The target is the thiamine biosynthesis protein ThiS from Bacteroidota.

Target sequence: MEVIVNNERTPITSNKLSALLDQLNIKESKGVAVAINDRVLPKKHWPTQTLKDQDKVTIIRATQGG

Starting antibody Fv, numbered sequentially along each chain: VH: QVQLQQSGAELARPGASVKLSCKASGYTFTDDDLNWVKQRTGQGLEWIGEIMPLFGYTYYNEKFKGKATLTADKSSSTAYMQLSSLTSEDSAVYFCTREYFIDLYDYGFLDYWGQGTLVTVSA VL: QAVVTQESALTTSPGETVTLTCRSSTGAEEGIPLANWVQEKPDHLFTGLIGGTKYRLPGVPARFSGSLIGDKAALTITGAQTEDEAIYFCALFYGFDVVFGGGTKLTVL

The two are predicted to dock like this:
């Protein structure tokens, strides 16, 4: 299975968003937002969110201090 | 000490708008999301929606789309809810509540609540 | 449109174990949405207790626990105290929506 993370093809072995975040070495939710197919996903739903093949995933980060 | 301080009671006429505020202190305002909840006398709680203050993204209960508008001002650590086209059905106490996250993969908790703002829409 | 059902009132005594339940109208067919439990004391004093169905917030007394019982989310108070007299709301998470139950008034005599 493959998803598109910030416009880059990314192979994944699990359909869980949490597994993708681990694979991307994202360790904390502070300063981070996630959009799936251009819709921002509330953090309360991250633990249960699943992914489909070719889903567009956008990782949005705030800069330090901002 | 986490606190959510809400603005004072509102008395409004039908068709008017009001803007409620929720000022956060005791934590980093942009770290956690804020939810808004309506409590009518004798009718329990209704979830209105939430805002991510860092980015300004919002989510609404379908019942409140077009009724409520959520915004946040990072510089003053204050969230706002505007209620438009008021009717008597909008008379209620409105709460803001912090959605707190213990770690990256835990669910949010509605841990701290503001004291509530009474809105009265007089016929 | 999901409806979340709670007992309207329960009575217990100090030292007793009492369980409050929270049920979705969608039933077990879609799985049970994750539950938050919130306590309301007089003059709109709301305090969070449980999130993610079973995870107790830091500082919440250990006598409060969350669980699943069949197709219901449950809040159990093991060894109820007189200060536990309050209204208890559950909130169930449905996709992007949150739905509150009607609240359970717990009386401790």
């Amino acid at each position: 299975m493959e998803v598109i993370v910030n416009n880059e093809r990314t192979p994944i072995t699990s359909n869980k968003l949490s597994a993708l975040l681990d694979q991307l070495n994202i360790k904390e939710s502070k300063g981070v937002a996630v959009a799936i197919n251009d819709r921002v996903l509330p953090k309360k739903h991250w633990p249960t969110q699943t992914l489909k093949d070719q889903d567009k995933v956008t990782i949005i980060r705030a800069t330090q201090g901002g | 000490q986490v606190q959510l301080q809400q603005s004072g009671a509102e008395l409004a006429r039908p068709g008017a708008s009001v803007k409620l505020s929720c000022k956060a202190s005791g934590y980093t305002f942009t770290d956690d999301d804020l939810n808004w909840v309506k409590q009518r006398t004798g009718q329990g709680l209704e979830w209105i929606g939430e805002i991510m203050p860092l980015f300004g993204y919002t989510y609404y209960n379908e019942k409140f789309k077009g009724k409520a508008t959520l915004t946040a001002d990072k510089s003053s650590s204050t969230a706002y809810m505007q209620l438009s086209s008021l009717t008597s059905e909008d008379s209620a106490v409105y709460f803001c509540t912090r959605e707190y996250f213990i770690d990256l993969y835990d669910y949010g908790f509605l841990d701290y609540w503001g004291q509530g703002t009474l809105v009265t829409v007089s016929a | 449109q999901a409806v979340v059902t709670q007992e309207s009132a329960l009575t217990t005594s100090p030292g007793e174990t009492v369980t409050l339940t929270c049920r979705s109208s969608t039933g077990a067919e879609e799985g049970i949405p994750l539950a938050n439990w919130v306590q309301e004391k007089p003059d709109h004093l709301f305090t969070g207790l449980i999130g993610g169905t079973k995870y107790r917030l830091p500082g919440v007394p250990a006598r409060f626990s969350g669980s699943l019982i069949g197709d219901k989310a449950a809040l159990t108070i093991t060894g109820a105290q007189t200060e536990d007299e309050a209204i208890y709301f559950c909130a169930l998470f449905y996709g992007f929506d949150v739905v509150f139950g009607g609240g359970t008034k717990l009386t401790v005599l």

All structures and binding outcomes here are computed predictions, and none has been measured experimentally.

The first variant combines VH Y59E with VL F96S. VH Tyr59 hydrogen-bonds to the backbone of the target's Val40 and rests against Val40 and Pro42, while VL Phe96 covers the target's Arg39, Leu41 and Pro42. Predicted affinity falls, so the starting antibody remains the working design. The variant cannot be placed reliably on the target. Smaller, polar side chains probably suit this largely nonpolar stretch poorly, though neither change can be blamed alone.

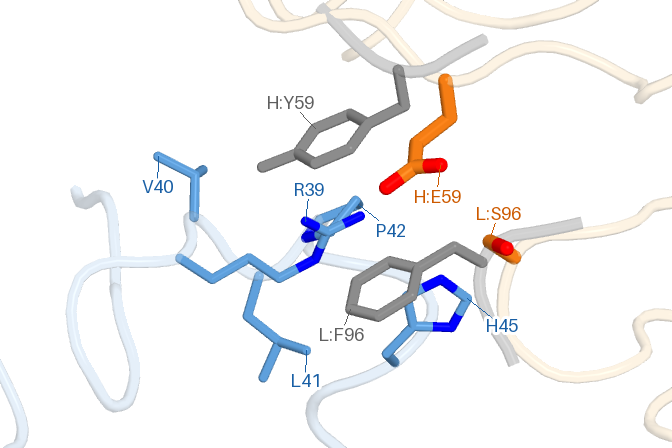
VH Y59E and VL F96S beside target Arg39 to Pro42 and His45, with old side chains gray, new ones orange and target residues blue. These views use one predicted model apiece and draw its polar contacts as dashes; the text counts only contacts that most of the models share.

VH E50R replaces a glutamate that forms a salt bridge with target Lys44. Predicted affinity falls sharply, and no dependable complex emerges. The likely cause is that arginine both removes the ion pair and sets a positive charge beside the lysine.

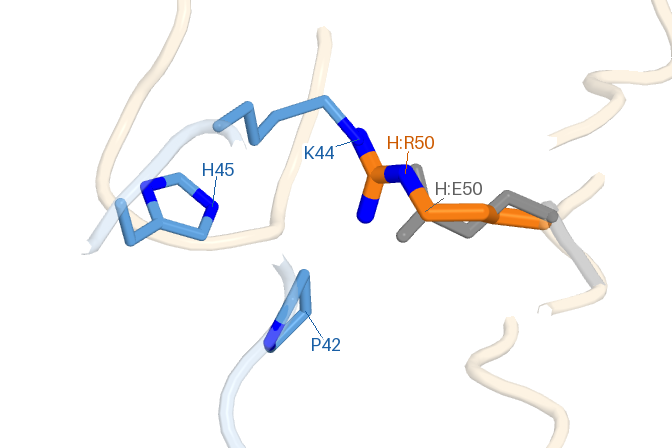
VH E50R, overlaid on the earlier design's pose, near target Pro42, Lys44 and His45.

VL F96W enlarges the ring lying over target Arg39, Leu41 and Pro42. Predicted affinity is essentially unchanged, and the phenylalanine stays. Tryptophan keeps these neighbors and adds Val40, while VH Tyr105 gains a hydrogen bond to the backbone of target Asp22. Extra contacts evidently need not bring a benefit.

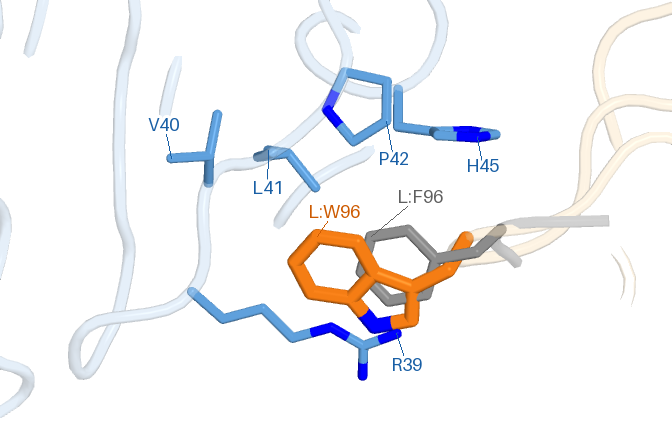
VL F96W with target Arg39 to Pro42 and His45.

VH E50Y puts a neutral aromatic residue in place of the glutamate paired with target Lys44. This is expected to reduce affinity, and the antibody's placement becomes uncertain. Since tyrosine and arginine both fare poorly, the negative charge itself probably matters, although their bulk may contribute.

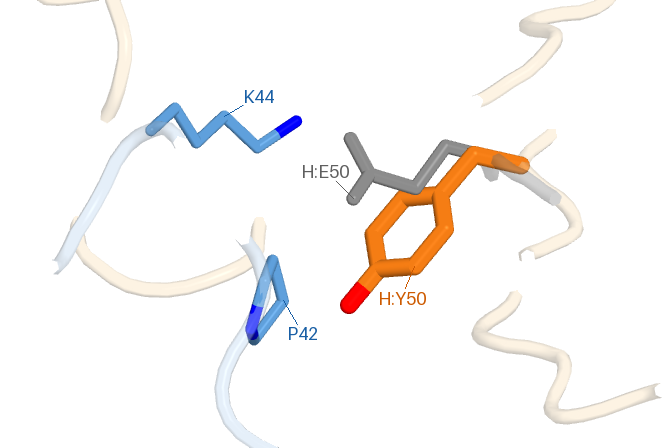
VH E50Y near target Pro42 and Lys44.

In CDR-H2, VH Y57P exchanges a tyrosine that leans on target Val40. Predicted affinity falls, with no trustworthy structure to inspect. Proline lacks the aromatic surface and restricts the backbone, and either property could disturb how this loop meets the target.

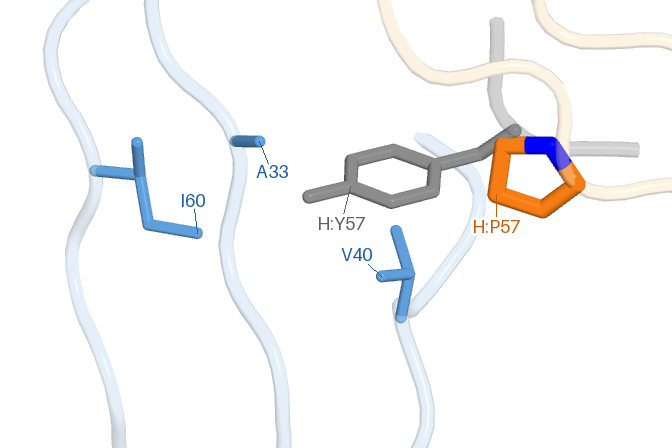
VH Y57P with target Ala33, Val40 and Ile60.

VH D106K reverses the charge of a CDR-H3 aspartate that only grazes target Pro47. Predicted affinity rises, and the variant becomes the working design. The lysine finds no lasting partner, but VH Phe55 now reaches target Arg61, VH Phe101 reaches Pro47, and VH Tyr107 reaches Lys44. The benefit therefore seems indirect, perhaps arising from loop shape or longer-range electrostatics.

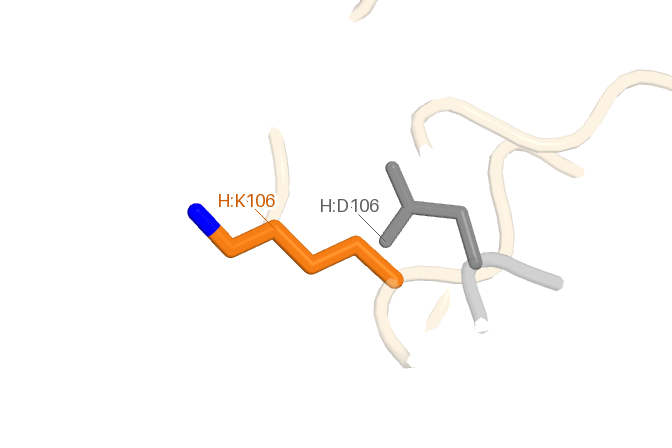
VH D106K, with no target residue near enough to draw.

VH Y57F removes the hydroxyl from a ring that now touches target Val40 and Ile60. Predicted affinity holds level, and the change is not adopted. Phenylalanine keeps both contacts and adds Ala33, while CDR-H3 gives up some packing on target Pro47 and Glu28. Taken with the proline result, this suggests that the hydroxyl is dispensable so long as the ring and an ordinary backbone remain.

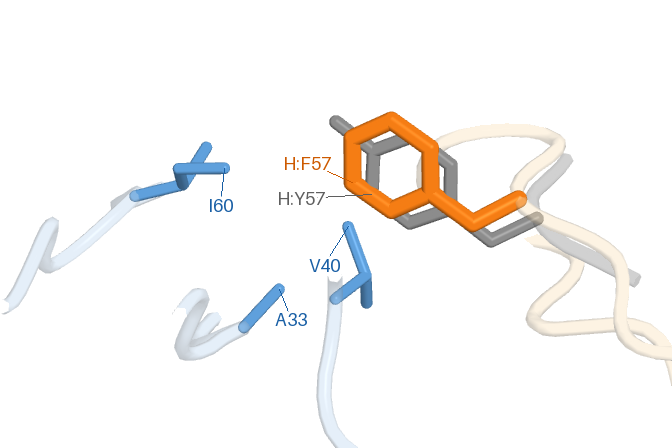
VH Y57F beside target Ala33, Val40 and Ile60.

VL P33R alters a CDR-L1 proline that has no consistent contact with the target. There is no appreciable shift in predicted affinity, so the working design stands. Arginine finds no partner either, which may explain the indifference, although VH Phe55 loses touch with target Ala62.

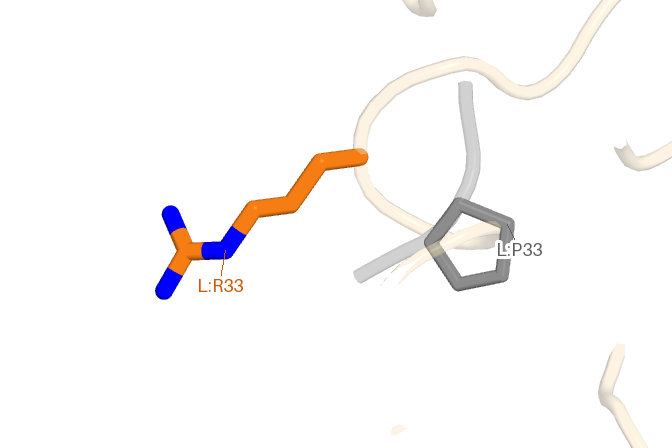
VL P33R, with the earlier antibody overlaid on the new pose and no target residue within drawing range.

Another variant pairs VH Y57F with VL F96Y. VH Tyr57 lies against target Val40 and Ile60, and VL Phe96 at this stage meets Leu41, Pro42 and His45. Affinity is expected to stay about the same, and neither change is kept. The new rings retain these contacts and add Ala33 and Arg39, respectively, but VH Tyr59 loses its hydrogen bond to Val40. The gains and the loss may offset each other.

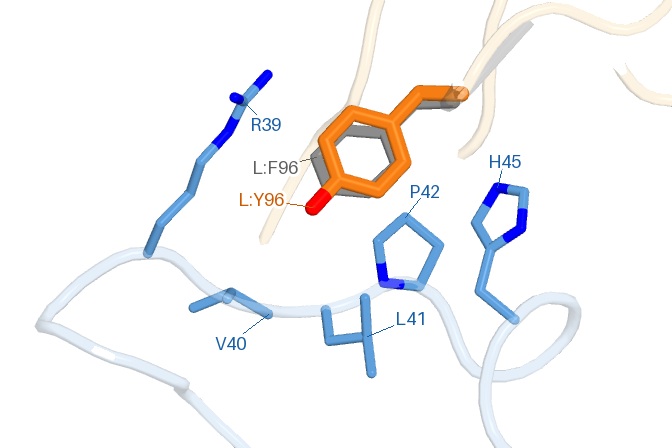
VL F96Y with target Arg39 to Pro42 and His45.

VH F101Y comes together with VL G95V. VH Phe101 sits against target Lys43, Lys44 and Pro47, and the backbone of VL Gly95 hydrogen-bonds to target His45. The pair is expected to enhance affinity, and both changes enter the working design. The tyrosine leaves Pro47 but stays on the lysines and forms a hydrogen bond to the Lys44 backbone. The valine packs against His45 in place of the glycine's hydrogen bond. Either the new polar link or the added nonpolar surface could account for the gain.

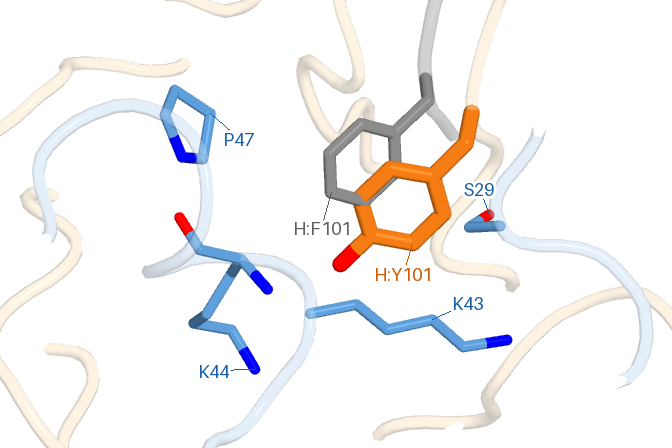
VH F101Y among target Ser29, Lys43, Lys44 and Pro47.

VL F96W is tried in this background, where the phenylalanine touches target Arg39 and Pro42. Predicted affinity rises, and the tryptophan is carried forward. Its larger ring covers Leu41 as well. Plausibly it now fills a gap, whereas in the starting antibody, where the same change is neutral, phenylalanine already reaches Leu41.

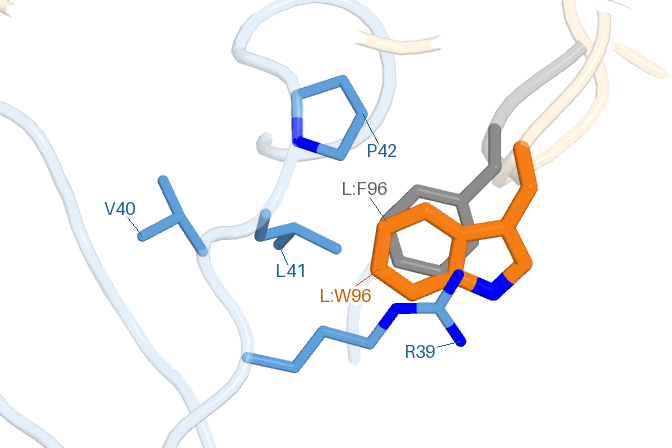
VL F96W against target Arg39, Val40, Leu41 and Pro42.

VH D33E lengthens an aspartate that brushes target Lys43, and the accompanying VL A35T replaces an alanine with no stable target contact. Predicted affinity scarcely moves, and both are left behind. The glutamate lies against Lys43 without forming a salt bridge, which may be why it adds little, and the threonine remains unengaged.

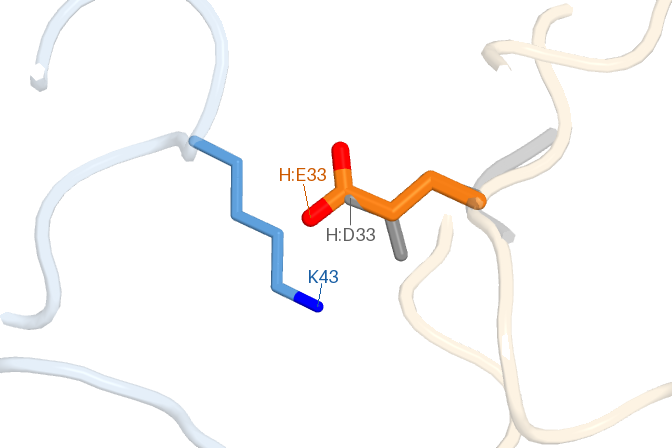
VH D33E beside target Lys43.

VH F55I substitutes a branched aliphatic side chain for a ring spanning two target segments, Gly31 to Ala33 and Ile60 to Ala62. The change is expected to reduce affinity and is discarded. Isoleucine touches only Ala33, Val40 and Ile60. Nearby VH residues pick up contacts, but VL Leu34 leaves target Thr48 and VL Trp96 leaves Leu41. Hydrophobicity alone appears insufficient here, and a broad, flat ring probably bridges the target's strands better.

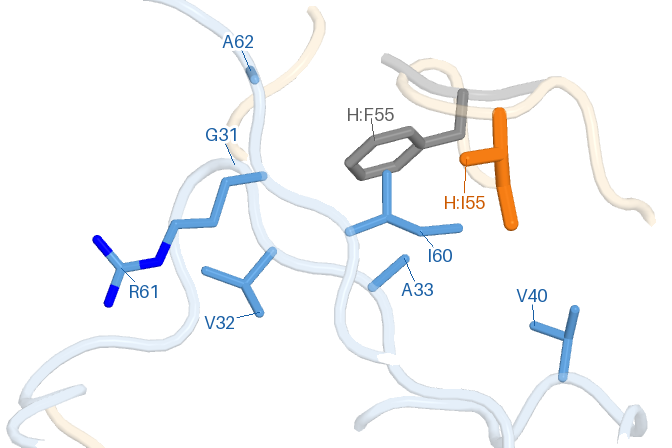
VH F55I with target Gly31 to Ala33, Val40 and Ile60 to Ala62.

VL T53G and VL Y94G introduce glycines at a threonine with no regular target contact and a tyrosine that lightly meets target His45. Predicted affinity falls, leaving the working design as it is. VL Gly53 remains unengaged, VL Gly94 just skims target Lys44, and VL Leu34 loses Thr48. The contacts explain little, though the glycines may loosen the VL loops.

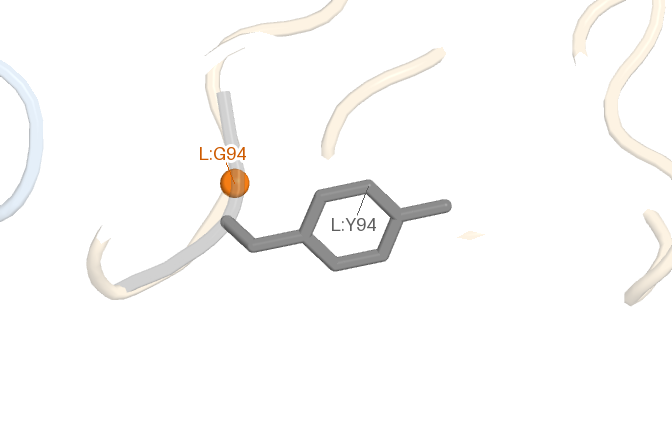
VL Y94G, with no target residue close enough to show.

VH I102D and VH G108S alter two CDR-H3 residues, neither in sustained contact with the target. Together they are expected to enhance affinity, and both are kept. The serine now lies against target Lys44, while the aspartate has no steady partner. VH Tyr101 trades its packing and hydrogen bond at Lys44 for contacts with Ser29 and Trp46, and VH Met52 takes over packing on Val40 from VH Tyr59. A reseating of the loop seems likely, but the two contributions cannot be separated.

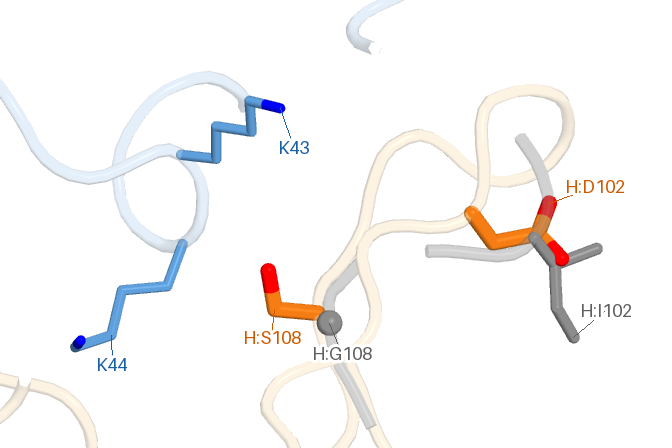
VH G108S and VH I102D with target Lys43 and Lys44.

This variant is the best design overall, with a predicted affinity far above that of the starting antibody. It carries VH F101Y, I102D, D106K and G108S, along with VL G95V and F96W.

Final design: VH: QVQLQQSGAELARPGASVKLSCKASGYTFTDDDLNWVKQRTGQGLEWIGEIMPLFGYTYYNEKFKGKATLTADKSSSTAYMQLSSLTSEDSAVYFCTREYYDDLYKYSFLDYWGQGTLVTVSA VL: QAVVTQESALTTSPGETVTLTCRSSTGAEEGIPLANWVQEKPDHLFTGLIGGTKYRLPGVPARFSGSLIGDKAALTITGAQTEDEAIYFCALFYVWDVVFGGGTKLTVL

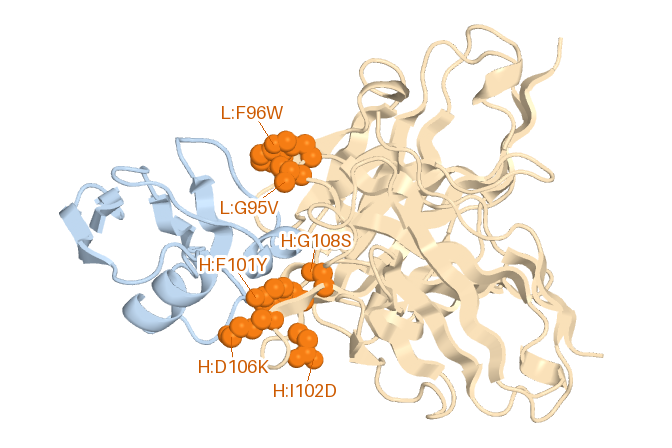
The whole final complex, with the target pale blue, the antibody pale orange and side chains that differ from the start as orange spheres.

For this target, the predictions favor acidic partners for Lys44 and aromatic cover for the nonpolar surface nearby. VH Glu50 and VH Glu99 supply the salt bridges. VH Phe55 bridges the target strands around Ala33 and Ile60, tyrosine or phenylalanine at VH 57 covers Val40, and VH Tyr59 hydrogen-bonds to the Val40 backbone. VL 96 suits an aromatic ring over Arg39, Leu41 and Pro42, with tryptophan preferred once the earlier CDR3 changes are present.

In the CDR3 loops, the predictions also favor lysine over aspartate at VH 106. VH Tyr101 with VL Val95, and VH Asp102 with VH Ser108, are supported only as pairs. The changes to avoid, by the same predictions, are a basic or bulky residue at VH 50, isoleucine at VH 55, proline at VH 57, joint polar replacement of the rings at VH 59 and VL 96, and paired glycines at VL 53 and VL 94.